The target is excisionase from Streptomyces.

Target sequence: MSAVPRVIEPLLYTPEEAAEALRLGRSTVFEEIRLGRLRTVQIGRCRRIPTDYVAEYIDLLKSESAA

Starting minibinder: SLRGLRRQKRDLEELLRLLQAIQRKERRARSDGEVEGLRRELAVVMRQHDVNVDGPEEVPVRQLLVILISIMKNILADAKVQIVEEEARQAANQ

In silico complex, binder last:
């Protein structure tokens, strides 16, 4: 347990960082985004992937392998 | 270009100011009607600035503002670094 208060902010990935975290190629990450399987937040030209959305994506993959 | 990077940063700063203004109004809101009005105001700002959030349709306004403001600050931090790096690159080429 933490004895020191922390400021907690959402962890965010760029698409490149998400590719590294998921051990996927960059083109694969963009394909999964295009298909709607990996959810993101886009602001103009900038795209960020909250860690919760990476977790959702992993859960999707788990459900597909169980089927 | 450096001019394009600076324009991008100014546009992001304006969006952040708009989101923070809505957040301040949300903190003072006293009724569900006021909150619903702020949700509509937020939707207009998001459309005007090409903000697209993939996710559940029923995210509370307070939560959506926290998420968007956090993401904006992250993007602005990167934009500031990009400007400093481009300034250094251009100085090295002189």
């Amino acid at each position: 347990m933490s004895a020191v208060p922390r400021v907690i902010e959402p962890l965010l990935y760029t698409p490149e960082e998400a590719a590294e975290a998921l051990r996927l190629g960059r083109s694969t990450v963009f394909e999964e985004i295009r298909l709607g399987r990996l959810r993101t937040v886009q602001i103009g030209r900038c795209r960020r992937i909250p860690t919760d959305y990476v977790a959702e994506y992993i859960d999707l993959l788990k459900s597909e392998s169980a089927a | 270009s450096l001019r394009g990077l600076r324009r991008q940063k100014r546009d992001l700063e304006e969006l952040l100011r708009l989101l923070q203004a809505i957040q301040r109004k949300e903190r003072r809101a006293r009724s569900d009607g006021e909150v619903e009005g702020l949700r509509r105001e937020l939707a207009v700002v998001m459309r005007q600035h090409d903000v697209n959030v993939d996710g559940p349709e029923e995210v509370p306004v307070r939560q959506l503002l926290v998420i968007l403001i956090s993401i904006m600050k992250n993007i602005l931090a990167d934009a500031k670094v990009q400007i400093v790096e481009e300034e250094a690159r251009q100085a090295a080429n002189q």

All structures and binding effects described here are computed, not measured.

## Variant 1

In the binder's third helix, S70 rests against target P10, and I71 against target L12, V41 and R48. Is S70→Q/I71→M predicted to enhance affinity, reduce it or leave it unchanged?

Reduce it, so the starting design remains the current lead. Q70 shifts to target L11, M71 adds target I43 and C46, and binder E58 gains a salt bridge with target R39. However, binder N74 and I75 lose their contacts with target R48, which may outweigh those gains.

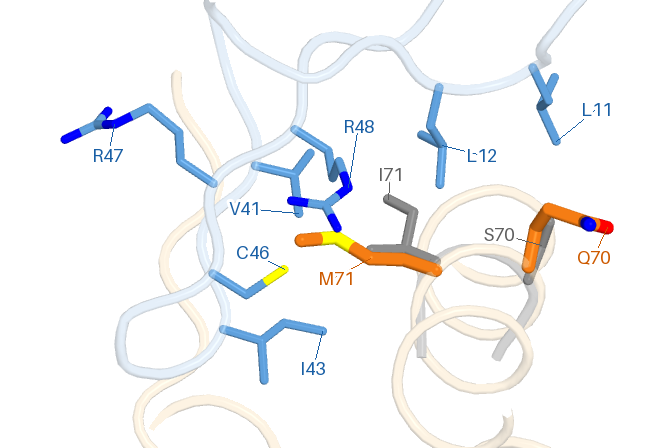
S70→Q/I71→M, with old side chains gray, new ones orange and target residues, including L11, L12 and R48, blue. These views use one predicted model apiece and draw its polar contacts as dashes; some don't hold up in repeat predictions, and the text doesn't count them.

## Variant 2

Binder loop residue D54 touches target R39 and T40 and hydrogen-bonds with target T40 and Y53. In the third helix, I75 meets target I43, C46 and R48. Would D54→M/I75→Y make predicted binding better or worse?

Much worse. No reliable bound arrangement emerges, so contacts cannot show which substitution is responsible.

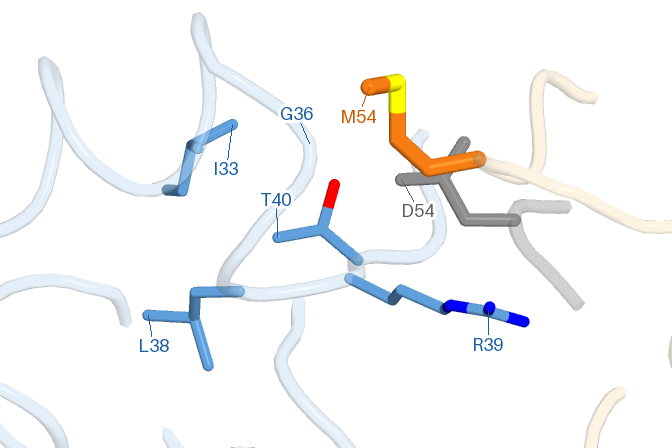
D54→M with target I33, G36, L38, R39 and T40.

## Variant 3

V51, on the binder's strand, lies against target I43, while D54 bonds to target T40 and Y53. Would V51→S/D54→L be expected to bind better or worse than the current lead?

Far worse. S51 still touches target I43 and adds a hydrogen bond to the target G44 backbone, but L54 only grazes target R39, T40 and Y53. The lost hydrogen bonds are a likely cause, although a polar serine may also suit the nonpolar I43 poorly.

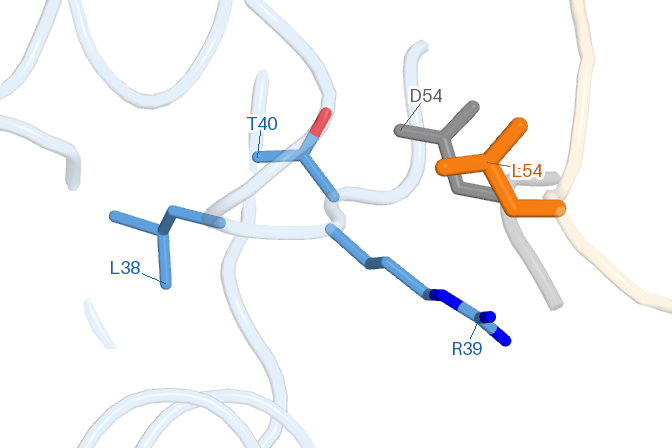
D54→L with target L38, R39 and T40.

## Variant 4

Binder V51 covers target I43, and binder I71 sits among target L12, V41 and R48. Is the predicted binding of V51→H/I71→E better than, worse than or the same as the current lead's?

Worse by a wide margin, and the binder cannot be placed with confidence. Burying a charge against target L12 and V41 is plausibly costly, but the histidine could contribute too.

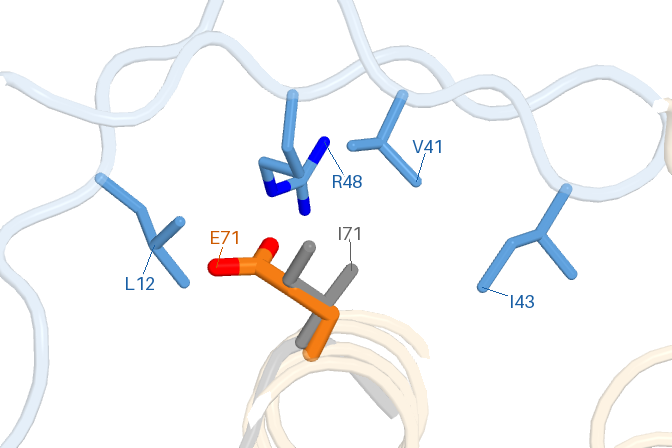
I71→E, laid onto the earlier design's pose, with target L12, V41, I43 and R48.

## Variant 5

Binder loop residue P56 has no consistent target partner, whereas I75 contacts target I43, C46 and R48. Does P56→D/I75→T hurt modelled binding?

Yes, severely, leaving the bound arrangement uncertain. Threonine offers less nonpolar surface than isoleucine, and removing proline may loosen the loop; either could matter.

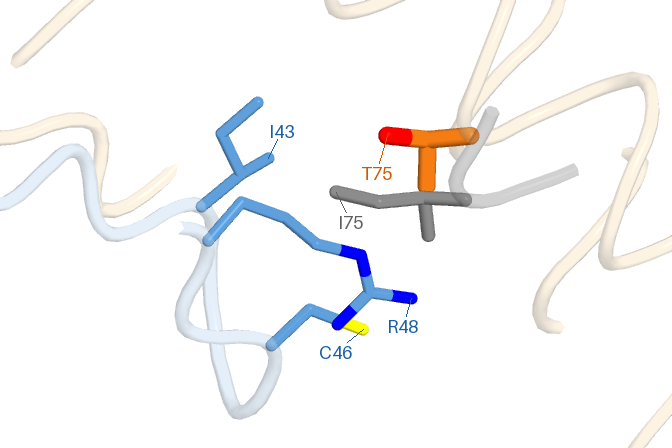
I75→T with target I43, C46 and R48.

## Variant 6

Just before the binder's strand, D50 shares a backbone hydrogen bond with target G44. Binder I75 lies across target I43, C46 and R48. How does D50→T/I75→E compare with the current lead in predicted affinity?

It falls far short, with no dependable structure to inspect. Threonine can in principle keep a backbone bond, so suspicion falls on the charge introduced at a nonpolar contact.

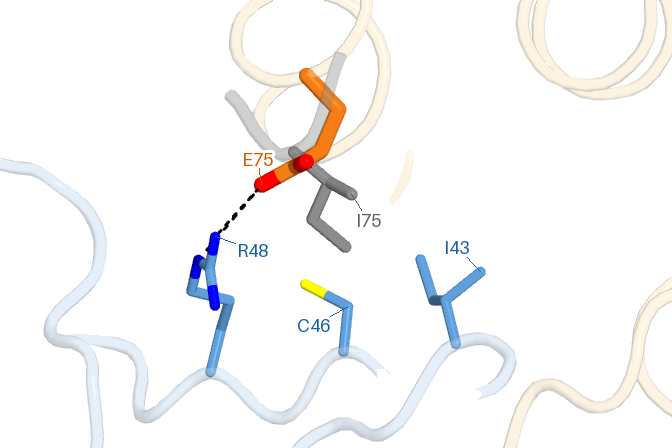
I75→E with target I43, C46 and R48.

## Variant 7

Binder loop residue G55 scarcely reaches target R39, and I71 nestles against target L12, V41 and R48. Do the predictions class G55→R/I71→V as affinity-enhancing, affinity-reducing or neutral?

Affinity-enhancing, and this becomes the current lead. R55 hydrogen-bonds to the target G36 backbone and lies along target R39 despite their like charges. V71 keeps isoleucine's partners. Binder D50 now also rests on target G44, while D54 loses its packing against target T40. Arginine's reach may supply an extra anchor, though valine's fit could also help.

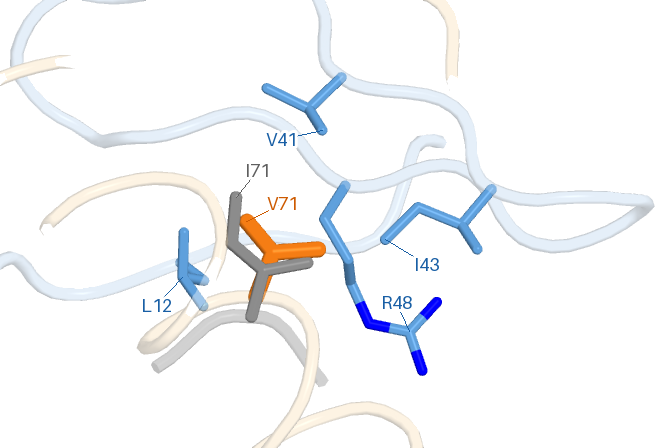
I71→V with target L12, V41, I43 and R48.

## Variant 8

Neither P60, in a binder loop, nor A77, in the third helix, makes lasting contact with the target. Would P60→S/A77→R make computed binding better or worse?

Neither, and the current lead stays. S60 and R77 also lack steady partners, which probably explains the indifference.

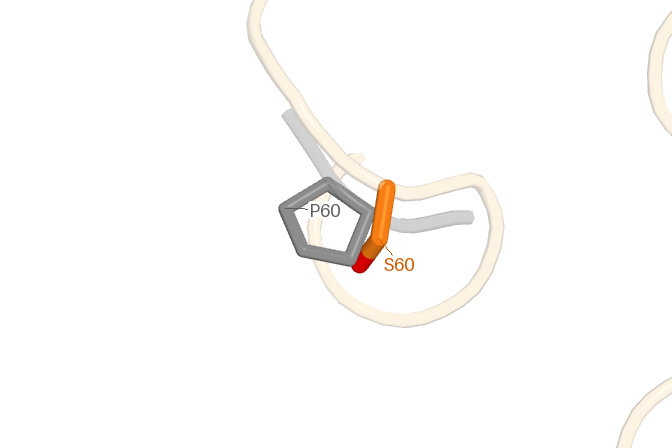
P60→S, with no target residue near enough to draw.

## Variant 9

Binder strand residue V53 presses against target V41, which L68 in the third helix only brushes. Would V53→P/L68→V be expected to bind better or worse than the current lead?

Better, and both substitutions carry forward. P53 still meets target V41, and V68 grazes target I43, so the contacts do not explain the gain. Proline might help by stiffening the backbone beside position 54.

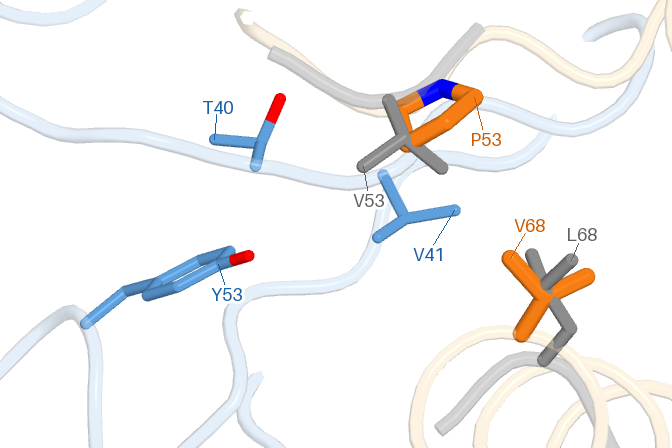
V53→P/L68→V with target T40, V41 and Y53.

## Variant 10

Binder D54 touches target R39 and bonds to the target T40 backbone. In the third helix, N74 touches target L12 and hydrogen-bonds to target R48. Is D54→Q/N74→W predicted to bind better, worse or the same?

Far worse. Q54 bonds to target T40 and the target I33 backbone, while W74 covers target P10 and L12 but loses the bond to R48. That loss may matter more than the added contacts, although the longer glutamine could also strain the loop.

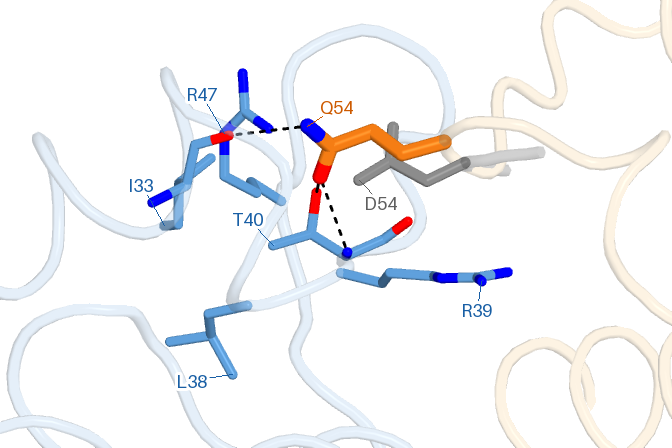
D54→Q with target residues including I33, R39 and T40.

## Variant 11

Q8, in the binder's first helix, skims target C46, while N74 links target L12 and R48. Does Q8→Y/N74→W hurt predicted binding?

Yes, greatly. Y8 remains peripheral, and W74 keeps only target L12. Target R48 loses its hydrogen bond from binder position 74, its packing with I75 and its salt bridge with D78. Extra contacts from binder N52 to target Q42 and from D54 to target T40 do not compensate. Both tryptophan variants thus suggest that disturbing R48 is costly.

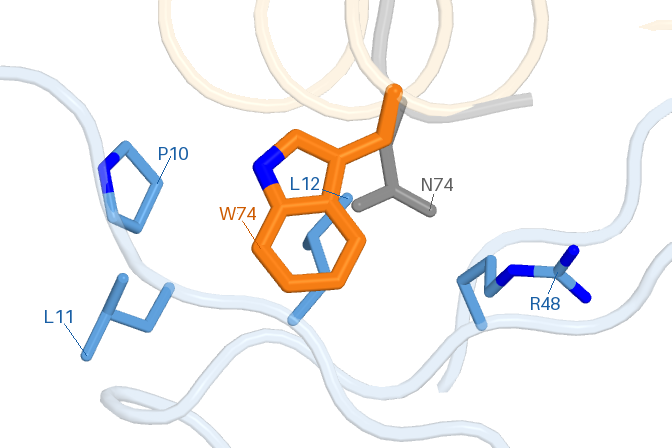
N74→W with target P10, L11, L12 and R48.

## Variant 12

Binder D50 touches and bonds to target G44, while D54 touches target R39 and bonds to the target T40 backbone. How does D50→T/D54→S compare with the current lead in computed affinity?

It matches closely and is not kept. T50 and S54 reproduce the old contacts, though binder P53 eases off target V41. Neither position appears to need a negative charge.

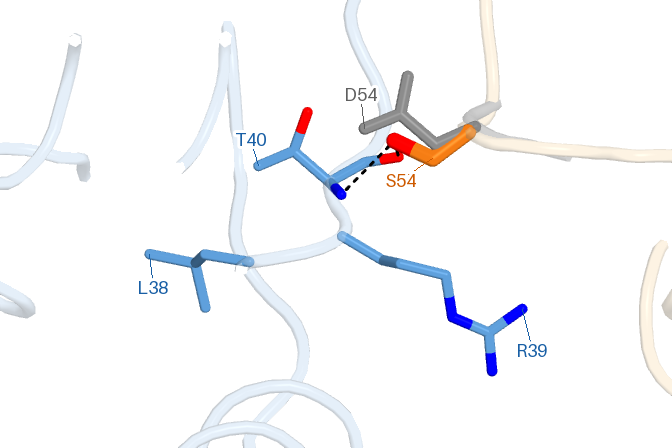
D54→S with target L38, R39 and T40.

## Variant 13

Binder D54 engages target R39 and T40, and M72 in the third helix leans on target I43. Is D54→T/M72→T predicted to be affinity-enhancing, affinity-reducing or neutral?

Affinity-enhancing, making it the current lead. T54 preserves aspartate's contacts. T72 hardly reaches target I43, but binder L15 now meets that residue; P53 loosens from target V41. Threonine may suit the loop, or the shorter side chain at 72 may let the first helix approach. The two effects are not separated.

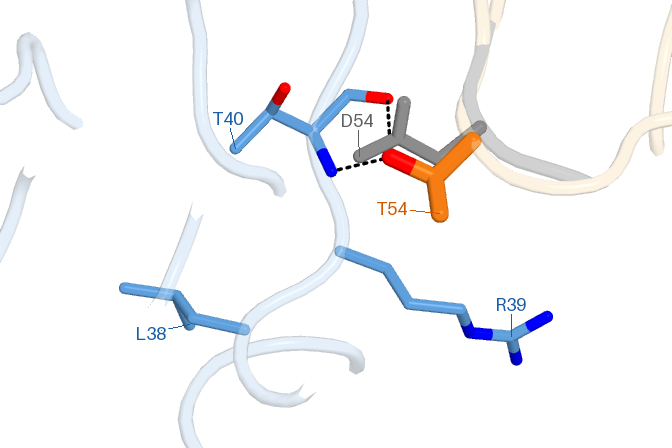
D54→T with target L38, R39 and T40.

## Variant 14

Binder D50 touches target G44 and pairs with its backbone, while V51 contacts target I43. Would D50→S/V51→L make modelled binding better or worse?

Neither, so the current lead stands. S50 keeps the backbone bond without the packing, and binder L51 and L12 both contact target I43. The essentials, apparently backbone pairing and nonpolar cover for I43, survive.

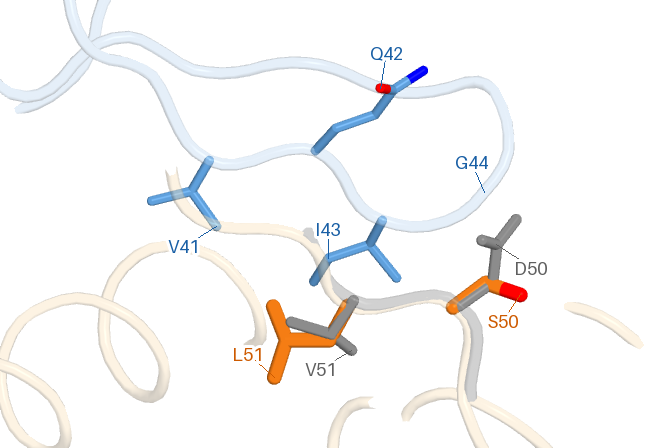
D50→S/V51→L with target V41, Q42, I43 and G44.

## Variant 15

Binder P53 lightly touches target T40 and V41, and I75 spans target I43, C46 and R48. Would P53→Y/I75→Y be expected to bind better or worse than the current lead?

About the same, and neither substitution is kept. Binder Y53 contacts target V41 and hydrogen-bonds to target Y53, while Y75 keeps target I43 and C46 but loses R48. Binder R55 gains a hydrogen bond to target R39, S70 meets target P10, and K73 forms a salt bridge with target E9. Gains and losses may cancel. This tolerance of Y75 suggests that D54→M was the greater problem in variant 2, though the surrounding sequence differs.

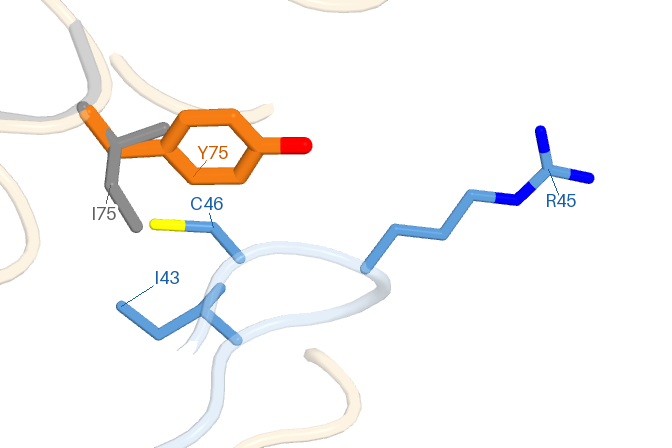
I75→Y, with the old binder laid onto the new pose, beside target I43, R45 and C46.

## Variant 16

The binder's L12, in its first helix, just reaches target I43, while I75 contacts target I43, C46 and R48. Is predicted binding with L12→F/I75→V better, worse or the same?

Much the same, leaving the current lead in place. V75 gives up target I43 as F12 settles against it, so one nonpolar contact may replace the other.

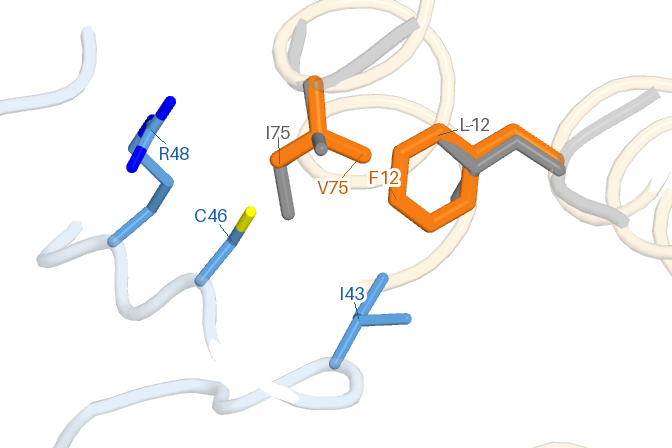
L12→F/I75→V with target I43, C46 and R48.

## Variant 17

Binder strand residue N52 pairs with the target Q42 backbone, and V71 touches target L12, V41, I43 and R48. Does N52→E/V71→L hurt computed binding?

Yes, badly. Both new residues keep the old partners, and binder P53 and I67 gain contact with target V41, as V66 does with target P10. Yet binder N74 loses target L12 and R48, and I75 also loses R48. As with methionine in variant 1, leucine may displace the helix, although the new charge at 52 cannot be excluded.

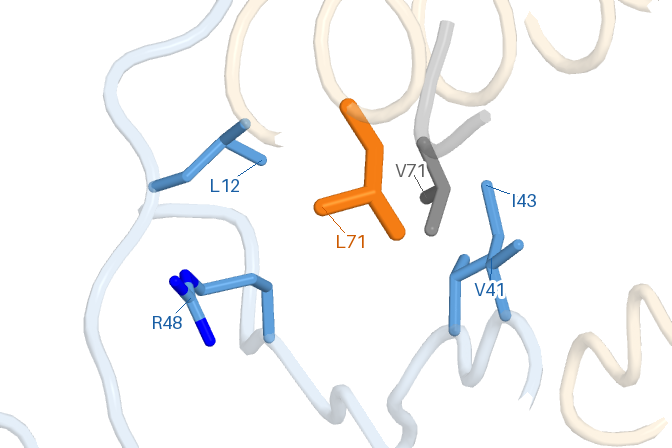
V71→L with target L12, V41, I43 and R48.

## What the predictions favor

The best design is variant 13, which carries V53→P/D54→T/G55→R/L68→V/I71→V/M72→T and is predicted to bind far better than the start.

Final sequence: SLRGLRRQKRDLEELLRLLQAIQRKERRARSDGEVEGLRRELAVVMRQHDVNPTRPEEVPVRQLLVIVISVTKNILADAKVQIVEEEARQAANQ

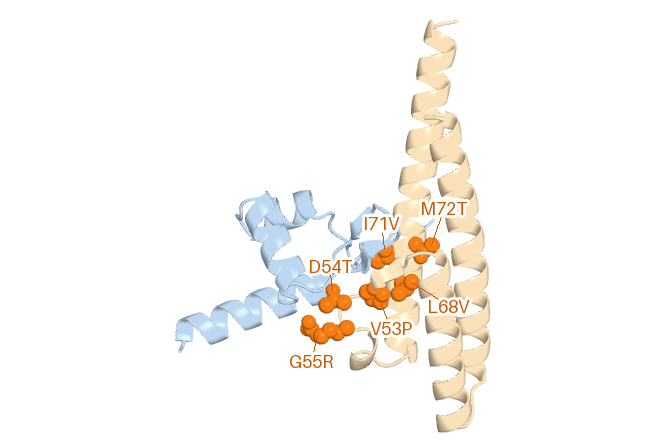
The final complex, with the target pale blue, the binder pale orange and side chains that differ from the start as orange spheres.

The predictions favor a binder whose positions 50, 52 and 54 pair backbone to backbone with target G44, Q42 and T40. Position 50 accepts aspartate, serine or threonine. Those short polar residues also suit 54, whereas variants with methionine, leucine or glutamine there fare much worse. Nearby, binder R55 reaches the target G36 backbone, and E58 pairs with target R39.

Target L12, V41 and I43 call for nonpolar cover: valine or leucine at binder 51, a β-branched residue at 71 (valine in the best design), and a hydrophobic one at 75, supported by L15. Around target R48, the favored arrangement combines packing from binder V71 and I75, a hydrogen bond from N74 and a salt bridge from D78.

Because the substitutions come in pairs, individual preferences remain inferences. The predictions argue against polar or charged residues at binder 51, 71 and 75 in place of nonpolar bulk, against methionine or leucine at 71, and against tryptophan at 74. Added contacts elsewhere do not rescue any variant that loses the hydrogen bond between binder position 74 and target R48.